# Antibody mutations at a helical site on an eL8-family protein

A histidine lay at the heart of this site, on a helical surface where hydrophobic side chains met charged ones. It belonged to the target, a ribosomal protein eL8/eL30/eS12/Gadd45 domain-containing protein from Obtectomera. All structures and binding outcomes described here came from computation rather than measurement.

Target sequence: MGKIKQEPVEQEEQGDVSIKNEPQSYDEKVDHCSVIAKPMAPKKLSKKIYKLIKKSTSHKNYIRNGLKIVQKQLRLGEKGLVFFAGDISPIEIMCHLPAVCEEKDIPYCYTPSRKDIGAAMGTMRGCVMVLVKEHEDYKDLFDEVRGEIKLLGHPI

Starting antibody Fv: VH: EVQLVQSGAEVKKPGASVKVSCKASGYSFIYYPIHWVRQAPGQGLEWIGGIIAVFNLLFYRRKFQGRVTMTADTSTSTVYMELSSLRSEDTAVYYCARQEGLYFTFDYWGQGTLVTVSS VL: DVQVTQSPSSLSASVGDRVTITCRSSESLKFIEGENVLSWYLHKPGKAPQLLIYWDDERASGVPDRFSGSGSGTDFTLTISSLQPEDFATYYCQQGYIAPPTFGQGTKVEIK

Modelled complex:
């Protein structure tokens, strides 16, 4: 969004874009997350994750999004990093995918907002989870995020 | 290949407790949620609760909270459900079932354990 | 709790018949990514329930293609295109979207 297009936008109000939208703070987003959405990426790591997701969208086969698609890829033995949105309700239906990641030794964590994952993907819809595969074009960031995820542990 | 084998039938008096076991084999036990579902005579299926052993996460349906306890023994790949303060309405076949995937979808079920509560 | 209601409660049919069972949910079962979180099970007395269909229209492993599911949000249908002798059983729909998961009251399919 560039606010640069300014107020000349008359008009009409489209429902979801005619209203003043100020970004929620990280703390406000975490307040909307389930208590079982753990491990939760800290603010700095969340920003790196969104940057990683955005970079991966330039590489068609190196990012997958959506519950069905990600589950199928993990079942087929695909590797990478998995990111879950923490603000999904009801979160109980998502509990098995973190267990699958544990079983298959796939680094994963939650980030606070499905809208932020969606924005990183370039979509107005929220994204509940993504699988990002390693690619040379973002390998340094991928490795950095992987290392930080492994340090988060399992607070449950 | 995947199997869930439950303990045998039980006959109990009102006020007693029952503990039903469910032994899993053929898969990596702790990474799949195990749920308990019962069917009283002439009734449909009713979910009781579930456990995800790797995270030690437990979910109980509200009507059973306070009377049901679920535990897992990872060394024997066995889940237990204990139901206390039994009433005649608790007479049912009790099933354990494995969740596969993101949603409450139960792909493998145990053979069932009949629990009869009578005076 | 989300209620799911099946229709009919029972039906009589012959081998080879096309059978249709419906399931209605009191709340939408459509996840924000479009999946309808509704499962169908086959259950015979003395046996474990068997998963037939999950996510509205996906067949479980090993389930013959005569079984199919369809639906939209709150209204779902299980179809058996050509009934076989082993298909005489009770069928349950089950919503798995909102805890607690809940089951329909069942539809008994009997041989005529």
């Amino acid at each position: 969004m560039g606010k640069i297009k300014q107020e000349p936008v008359e008009q009409e109000e489209q429902g979801d874009v005619s209203i003043k939208n100020e970004p929620q703070s990280y703390d406000e987003k975490v307040d909307h997350c389930s208590v079982i959405a753990k491990p939760m990426a800290p603010k700095k790591l969340s920003k790196k994750i969104y940057k990683l997701i955005k970079k991966s969208t330039s590489h068609k086969n190196y990012i997958r999004n959506g519950l069905k698609i990600v589950q199928k890829q993990l079942r087929l033995g695909e590797k990478g990093l998995v990111f879950f949105a923490g603000d999904i309700s009801p979160i109980e239906i998502m509990c098995h995918l973190p267990a699958v990641c544990e079983e298959k030794d796939i680094p994963y964590c939650y980030t606070p907002s499905r809208k932020d994952i969606g924005a990183a993907m370039g979509t107005m819809r929220g994204c509940v989870m993504v699988l990002v595969k390693e690619h040379e074009d973002y390998k340094d960031l991928f490795d950095e995020v992987r290392g930080e995820i492994k340090l988060l542990g399992h607070p449950i | 290949e995947v199997q869930l084998v439950q303990s045998g039938a039980e006959v109990k008096k009102p006020g007693a407790s029952v503990k039903v076991s469910c032994k899993a084999s053929g898969y990596s036990f702790i990474y799949y949620p195990i749920h308990w579902v019962r069917q009283a005579p002439g009734q449909g299926l009713e979910w009781i609760g579930g456990i995800i052993a790797v995270f030690n996460l437990l979910f109980y349906r509200r009507k059973f909270q306070g009377r049901v306890t679920m535990t897992a023994d990872t060394s024997t790949s066995t889940v237990y459900m204990e139901l206390s303060s039994l009433r005649s309405e608790d007479t049912a076949v009790y099933y354990c079932a494995r969740q596969e995937g993101l949603y409450f979808t139960f792909d493998y079920w145990g053979q069932g354990t009949l629990v009869t509560v009578s005076s | 709790d989300v209620q799911v209601t099946q229709s009919p409660s029972s039906l009589s049919a012959s081998v080879g018949d096309r059978v249709t069972i419906t399931c209605r949910s009191s709340e939408s079962l459509k996840f924000i990514e479009g999946e309808n979180v509704l499962s169908w099970y086959l259950h015979k007395p003395g046996k474990a329930p068997q998963l037939l269909i999950y996510w509205d229209d996906e067949r479980a492993s090993g389930v013959p293609d005569r079984f199919s599911g369809s639906g939209s949000g709150t209204d779902f249908t299980l179809t058996i295109s050509s009934l076989q002798p082993e298909d005489f059983a009770t069928y349950y729909c089950q919503q798995g979207y909102i805890a607690p998961p809940t089951f329909g009251q069942g539809t008994k399919v009997e041989i005529k």

Numbering runs sequentially along each chain. At the start, that histidine, target His96, contacted heavy-chain Tyr31, Tyr32, Pro33 and Gly101, while the light chain covered target Leu67, Lys68 and Ile93. Each design was compared with the working design, meaning the best one up to that point.

## 1. Heavy-chain Ile52Leu and light-chain Tyr97Leu

The call for heavy-chain Ile52Leu with light-chain Tyr97Leu was that predicted binding went up sharply. In CDR-H2, isoleucine had rested against target Cys95, and leucine, which branches farther from the backbone, reached target Ala99 as well. In CDR-L3, tyrosine had covered target Pro90 and Ile93, which the smaller leucine only grazed. A better fit at position 52 was a plausible cause, but neither mutation was tested alone. Both entered the working design.

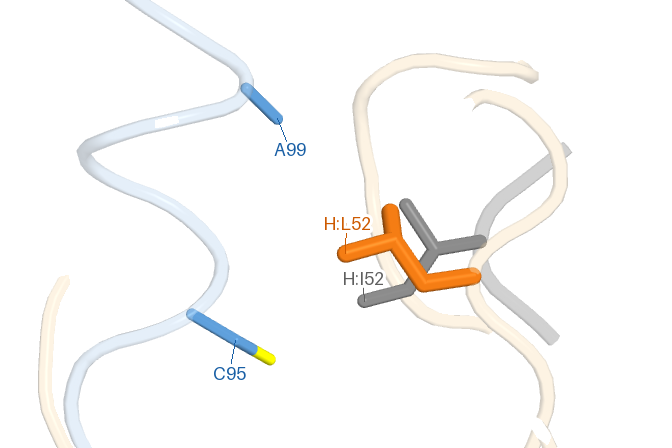
Heavy-chain Ile52Leu, with the old side chain in gray, the new one in orange, and target Cys95 and Ala99 in blue. Dashes in these pictures mark polar contacts in a single prediction; the description keeps to bonds found in a majority of the models.

## 2. Light-chain Ile32Phe

The light-chain Ile32Phe variant, set against the working design, was predicted to be a roughly equivalent binder. Like isoleucine, the ring in CDR-L1 lay against target Arg114 and Val128. It added contact with target Gly126 and a backbone hydrogen bond to target Arg125, but these brought no evident benefit, and isoleucine stayed.

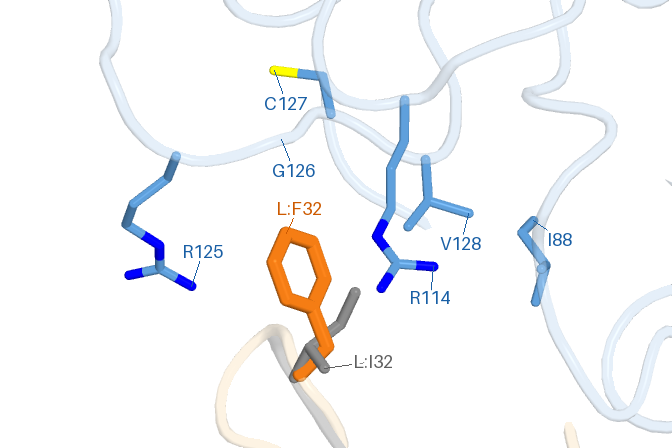
Light-chain Ile32Phe with target Arg114, Arg125, Gly126 and Val128.

## 3. Light-chain Trp55Glu

When light-chain Trp55Glu was modeled, it appeared to leave binding essentially unaffected. This CDR-L2 residue traded packing against target Lys68 for a salt bridge to it, while CDR-L1 lost contacts with target Arg114 and Val128. A lysine offers both a hydrocarbon stem and a charged tip, which may explain why such different partners served about equally. Tryptophan was retained.

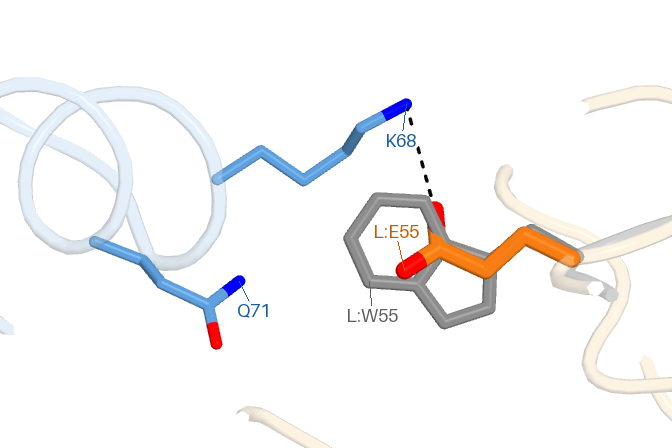
Light-chain Trp55Glu beside target Lys68 and Gln71.

## 4. Heavy-chain Leu52Phe and Leu102Tyr

Per the model, heavy-chain Leu52Phe with Leu102Tyr probably lowered affinity by a wide margin. Phenylalanine kept the contacts with target Cys95 and Ala99 and extended to target His96, which lost touch with heavy-chain Pro33. In CDR-H3, tyrosine preserved leucine's contacts with target Leu67, Gln71 and Leu97, and also met target Lys68, hydrogen bonding to its backbone. Either ring might have crowded the interface, and the pair was dropped.

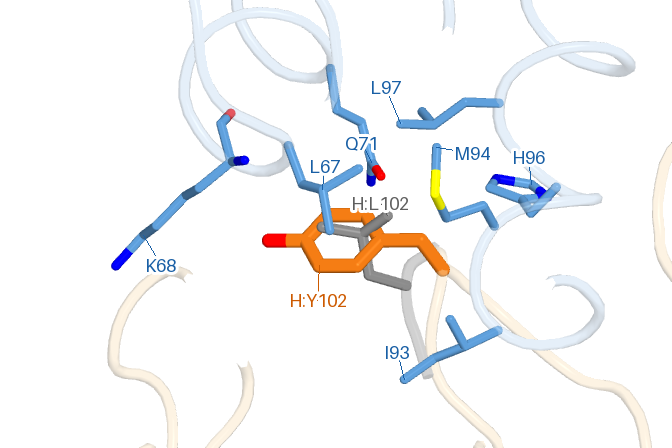
Heavy-chain Leu102Tyr among target Leu67, Lys68, Gln71 and Leu97.

## 5. Heavy-chain Asn56Leu

For heavy-chain Asn56Leu, the computed verdict was neutral for binding. The CDR-H2 asparagine had touched target Met1, whereas leucine found no lasting partner. Nearby, heavy-chain Val54 gained contact with target Ala99. The contact at the target's N terminus thus seemed dispensable. The working design did not change.

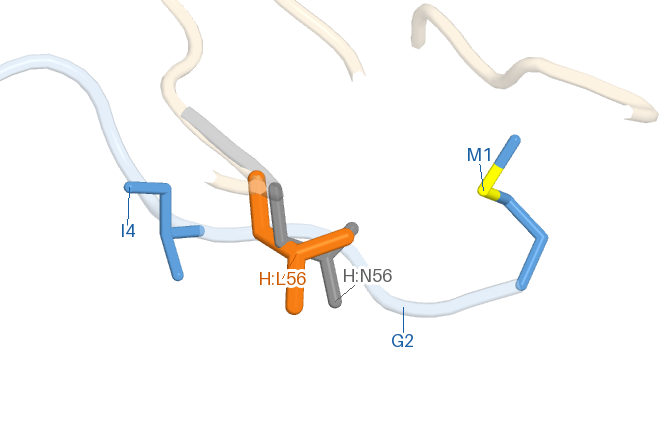
Heavy-chain Asn56Leu with target Met1, Gly2 and Ile4.

## 6. Light-chain Ile32Leu

Next came light-chain Ile32Leu, which was predicted to do little to binding. Leucine gave up isoleucine's packing against target Arg114 and Val128 and made a backbone hydrogen bond to target Arg125. Light-chain Phe31 also parted from target Val128. Taken with design 2, this suggested a position that tolerated various hydrophobic shapes. Isoleucine again stayed.

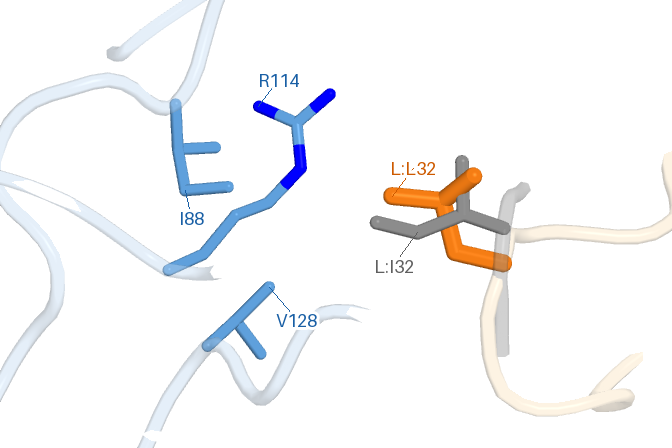
Light-chain Ile32Leu near target Ile88, Arg114 and Val128.

## 7. Heavy-chain Asn56Gly

With heavy-chain Asn56Gly, predicted binding was up. Glycine lost asparagine's contact with target Met1 and formed no stable replacement. Leucine had done the same without benefit, so the contacts did not explain the gain. Glycine can adopt backbone angles that are costly for other residues, and it may have eased the CDR-H2 turn beside heavy-chain Phe55. The mutation was carried forward.

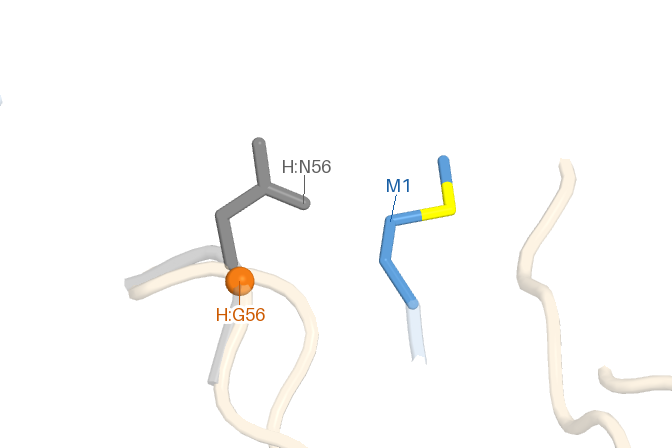
Heavy-chain Asn56Gly with target Met1.

## 8. Heavy-chain Tyr103Phe

Compared with the new working design, the heavy-chain Tyr103Phe variant was expected to bind about equally well. Either ring in CDR-H3 sat against target Leu67 and Ile93, and the main-chain hydrogen bond with Ile93 persisted. Light-chain Glu33 also gained packing against target Leu67. The tyrosine hydroxyl apparently contributed little, but removing it offered no advantage, so tyrosine remained.

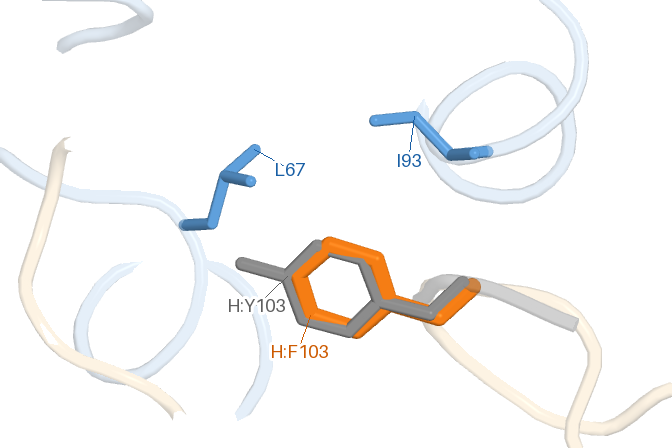
Heavy-chain Tyr103Phe beside target Leu67 and Ile93.

## 9. Heavy-chain Tyr32Phe

The mutation modeled here was heavy-chain Tyr32Phe, and it appeared to impair binding severely. The CDR-H1 ring still lay against target His96. Elsewhere, heavy-chain Phe104 lost target Glu92, and light-chain Phe31 and Ile32 lost target Val128 and Arg114 respectively, although heavy-chain Leu102 gained a backbone hydrogen bond to target Gln71.

The local contact did not account for so large a penalty, though the hydroxyl may have helped seat the antibody. The same chemical change had been harmless in design 8, a reminder that each tyrosine must be judged in its own setting. The mutation was rejected.

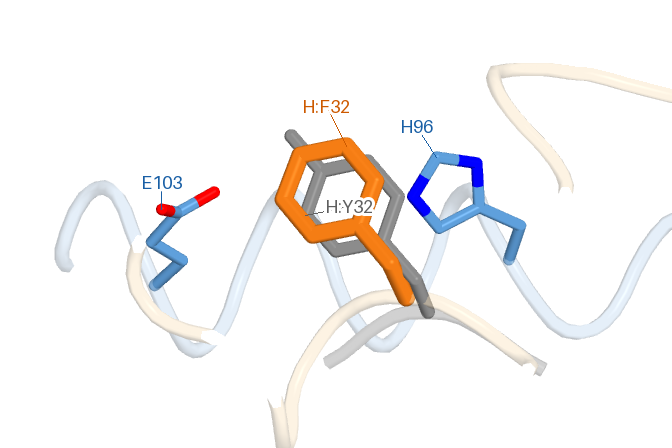
Heavy-chain Tyr32Phe with target His96 and Glu103.

## 10. Light-chain Tyr54Phe

According to the model, light-chain Tyr54Phe probably did not alter affinity. This framework tyrosine only brushed target Arg75, and phenylalanine made no consistent contact. There seemed little to gain or lose at this edge of the interface, and the working design stood.

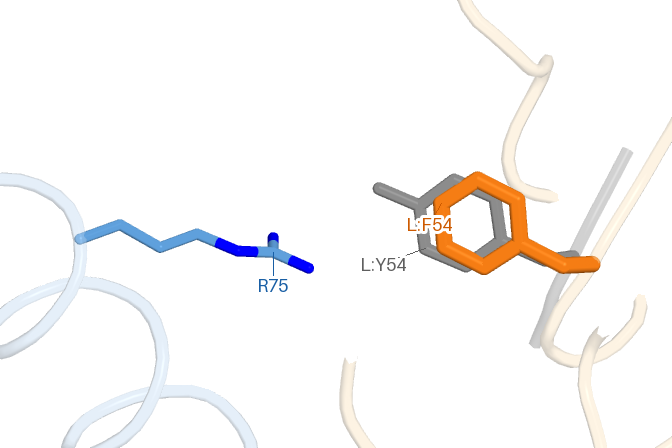
Light-chain Tyr54Phe near target Arg75.

## 11. Heavy-chain Leu52Phe

The computed verdict on heavy-chain Leu52Phe alone was that it strongly destabilized binding. As in design 4, the ring added target His96 to leucine's partners, Cys95 and Ala99, and heavy-chain Pro33 lost that histidine. Heavy-chain Phe55 and Phe59 also lost target Glu102 and Cys95 respectively, while heavy-chain Ser28 gained a hydrogen bond to target Glu103.

The ring probably took up room its neighbors needed, and it could have been enough to cause the decline in design 4. Leucine was kept.

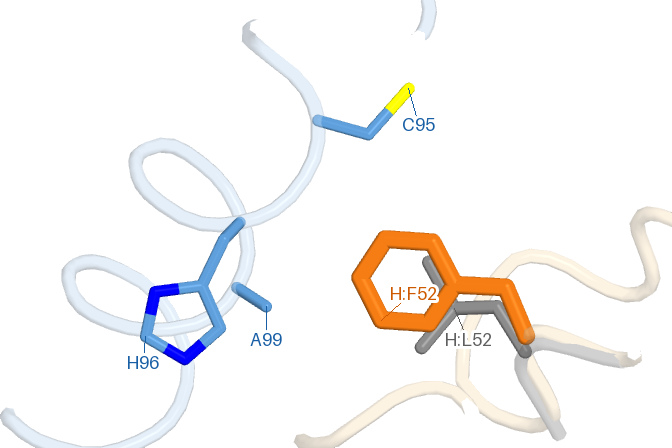
Heavy-chain Leu52Phe with target Cys95, His96 and Ala99, the old binder overlaid on the new pose.

## 12. Light-chain Glu33Ala

Light-chain Glu33Ala was examined next, and the prediction was reduced binding. The CDR-L1 glutamate had nestled against target Gly66 and Val128 and hydrogen bonded to the backbone of target Leu67. Alanine merely skimmed Leu67 and Val128, and light-chain Ala99 lost target Pro90. A methyl group has neither the reach of glutamate nor its ability to accept a hydrogen bond, which likely explained the loss. Glutamate stayed.

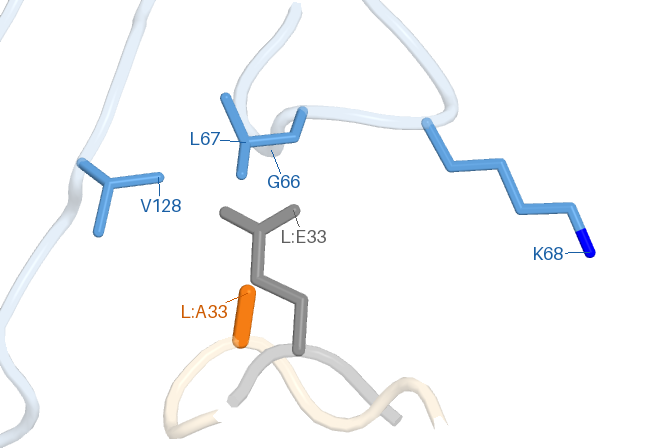
Light-chain Glu33Ala with target Gly66, Leu67, Lys68 and Val128.

## 13. Heavy-chain Glu100Gly

The call for heavy-chain Glu100Gly was a rise in predicted binding. In CDR-H3, a salt bridge with target Arg75 gave way to a backbone hydrogen bond to the same residue. Heavy-chain Leu102 gained packing against target Lys68, as did light-chain Glu33 against target Leu67. Meanwhile, heavy-chain Pro33 and Gly101 lost their contacts with target His96, and heavy-chain Val54 lost target Ile156.

A salt bridge does not always repay the cost of stripping water from its charges, and glycine may have let the loop settle more comfortably. The mutation joined the working design.

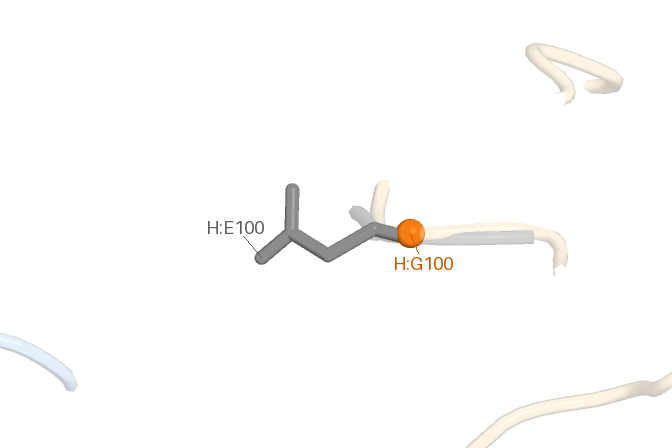
Heavy-chain Glu100Gly, with the old binder overlaid on the new pose and no target residue near enough to be drawn.

## 14. Heavy-chain Leu58Thr and Phe59Arg

The variant with heavy-chain Leu58Thr and Phe59Arg was predicted to be a weaker binder than the working design. Threonine lost leucine's contact with target Pro8. Arginine formed a salt bridge with target Glu92, where phenylalanine had spread across target Ile36, Glu92 and Cys95. The antibody shifted, making some new contacts but pulling heavy-chain Tyr31 from target His96, Glu102 and Glu103. Polar groups seemed a poor exchange for hydrophobic packing in CDR-H2, though the mutations could not be judged separately. Neither was kept.

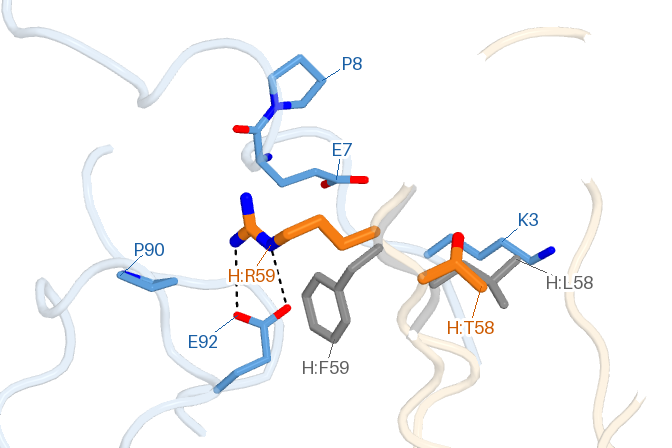
Heavy-chain Leu58Thr and Phe59Arg with target Pro8, Pro90 and Glu92, the old binder overlaid on the new pose.

## 15. Heavy-chain Tyr103Phe and light-chain Phe31Asp

Modeled together, heavy-chain Tyr103Phe and light-chain Phe31Asp appeared to impair binding greatly. The heavy-chain residue kept its interactions with target Ile93 and added target Leu67. The light-chain phenylalanine had covered both, but aspartate scarcely reached Leu67. The antibody moved, and heavy-chain Gln99 lost its hydrogen bond to the backbone of target Glu92, although light-chain Glu35 gained a salt bridge with target Lys68.

Because Tyr103Phe alone had been neutral in design 8, the likelier cause was Phe31Asp, which set a charge beside a hydrophobic patch. Both were discarded.

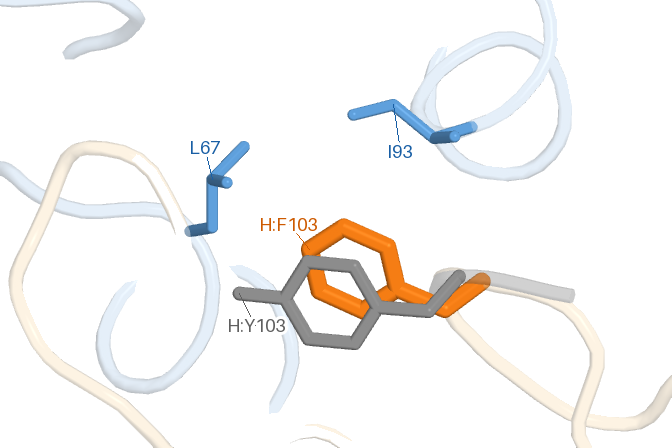
Heavy-chain Tyr103Phe with target Leu67 and Ile93.

## 16. Heavy-chain Tyr32Glu

Per the model, heavy-chain Tyr32Glu probably lowered affinity steeply. Glutamate left target His96 for a salt bridge with target Arg75. Heavy-chain Tyr31 lost its backbone hydrogen bond to the histidine, although heavy-chain Pro33 and Gly101 regained contact with it. Since phenylalanine had also fared badly, the position seemed to need the ring and hydroxyl together. Tyrosine was retained.

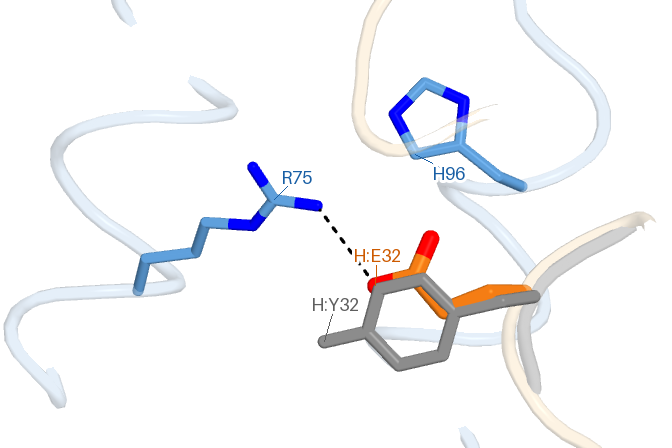
Heavy-chain Tyr32Glu with target Arg75 and His96.

## What this target wanted from a binder

The best overall was design 13, which carried heavy-chain Ile52Leu, Asn56Gly and Glu100Gly with light-chain Tyr97Leu. It was predicted to bind far better than the starting antibody, and its interface was modeled with confidence.

Final sequence: VH: EVQLVQSGAEVKKPGASVKVSCKASGYSFIYYPIHWVRQAPGQGLEWIGGILAVFGLLFYRRKFQGRVTMTADTSTSTVYMELSSLRSEDTAVYYCARQGGLYFTFDYWGQGTLVTVSS VL: DVQVTQSPSSLSASVGDRVTITCRSSESLKFIEGENVLSWYLHKPGKAPQLLIYWDDERASGVPDRFSGSGSGTDFTLTISSLQPEDFATYYCQQGLIAPPTFGQGTKVEIK

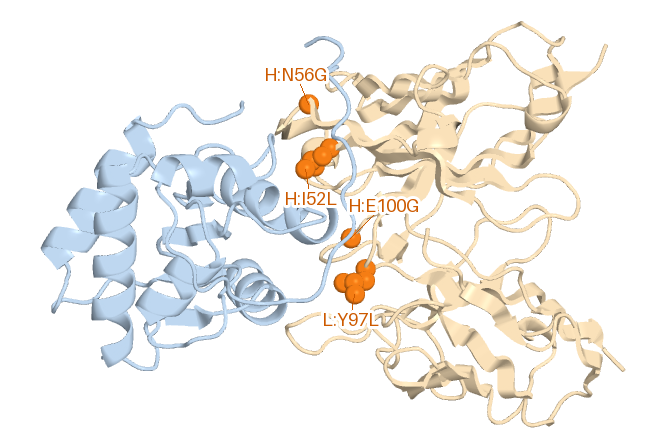
The whole final complex, with the target in pale blue, the binder in pale orange and the side chains that differ from the start as orange spheres.

Around target Cys95 and His96, the predictions favored tyrosine at heavy-chain 32 and a medium-sized aliphatic residue, leucine, at heavy-chain 52, supported by hydrophobic heavy-chain Leu58 and Phe59. Heavy-chain Tyr31 and Phe55 covered target Ala99 and Glu102, though neither was varied.

At target Leu67 and Ile93, they favored aromatic rings at light-chain 31 and heavy-chain 103, with light-chain Glu33 reaching the target backbone. Glycine was preferred at heavy-chain 56 and 100, possibly for the freedom it gave the loops, while light-chain 32, 54 and 55 tolerated the substitutions tried.

The predictions argued against a bulky ring at heavy-chain 52, replacing heavy-chain Tyr32, shortening light-chain Glu33 to alanine, or facing the hydrophobic patches with charges. No design that added a salt bridge improved predicted binding, so fit appeared to matter more here than charge pairing.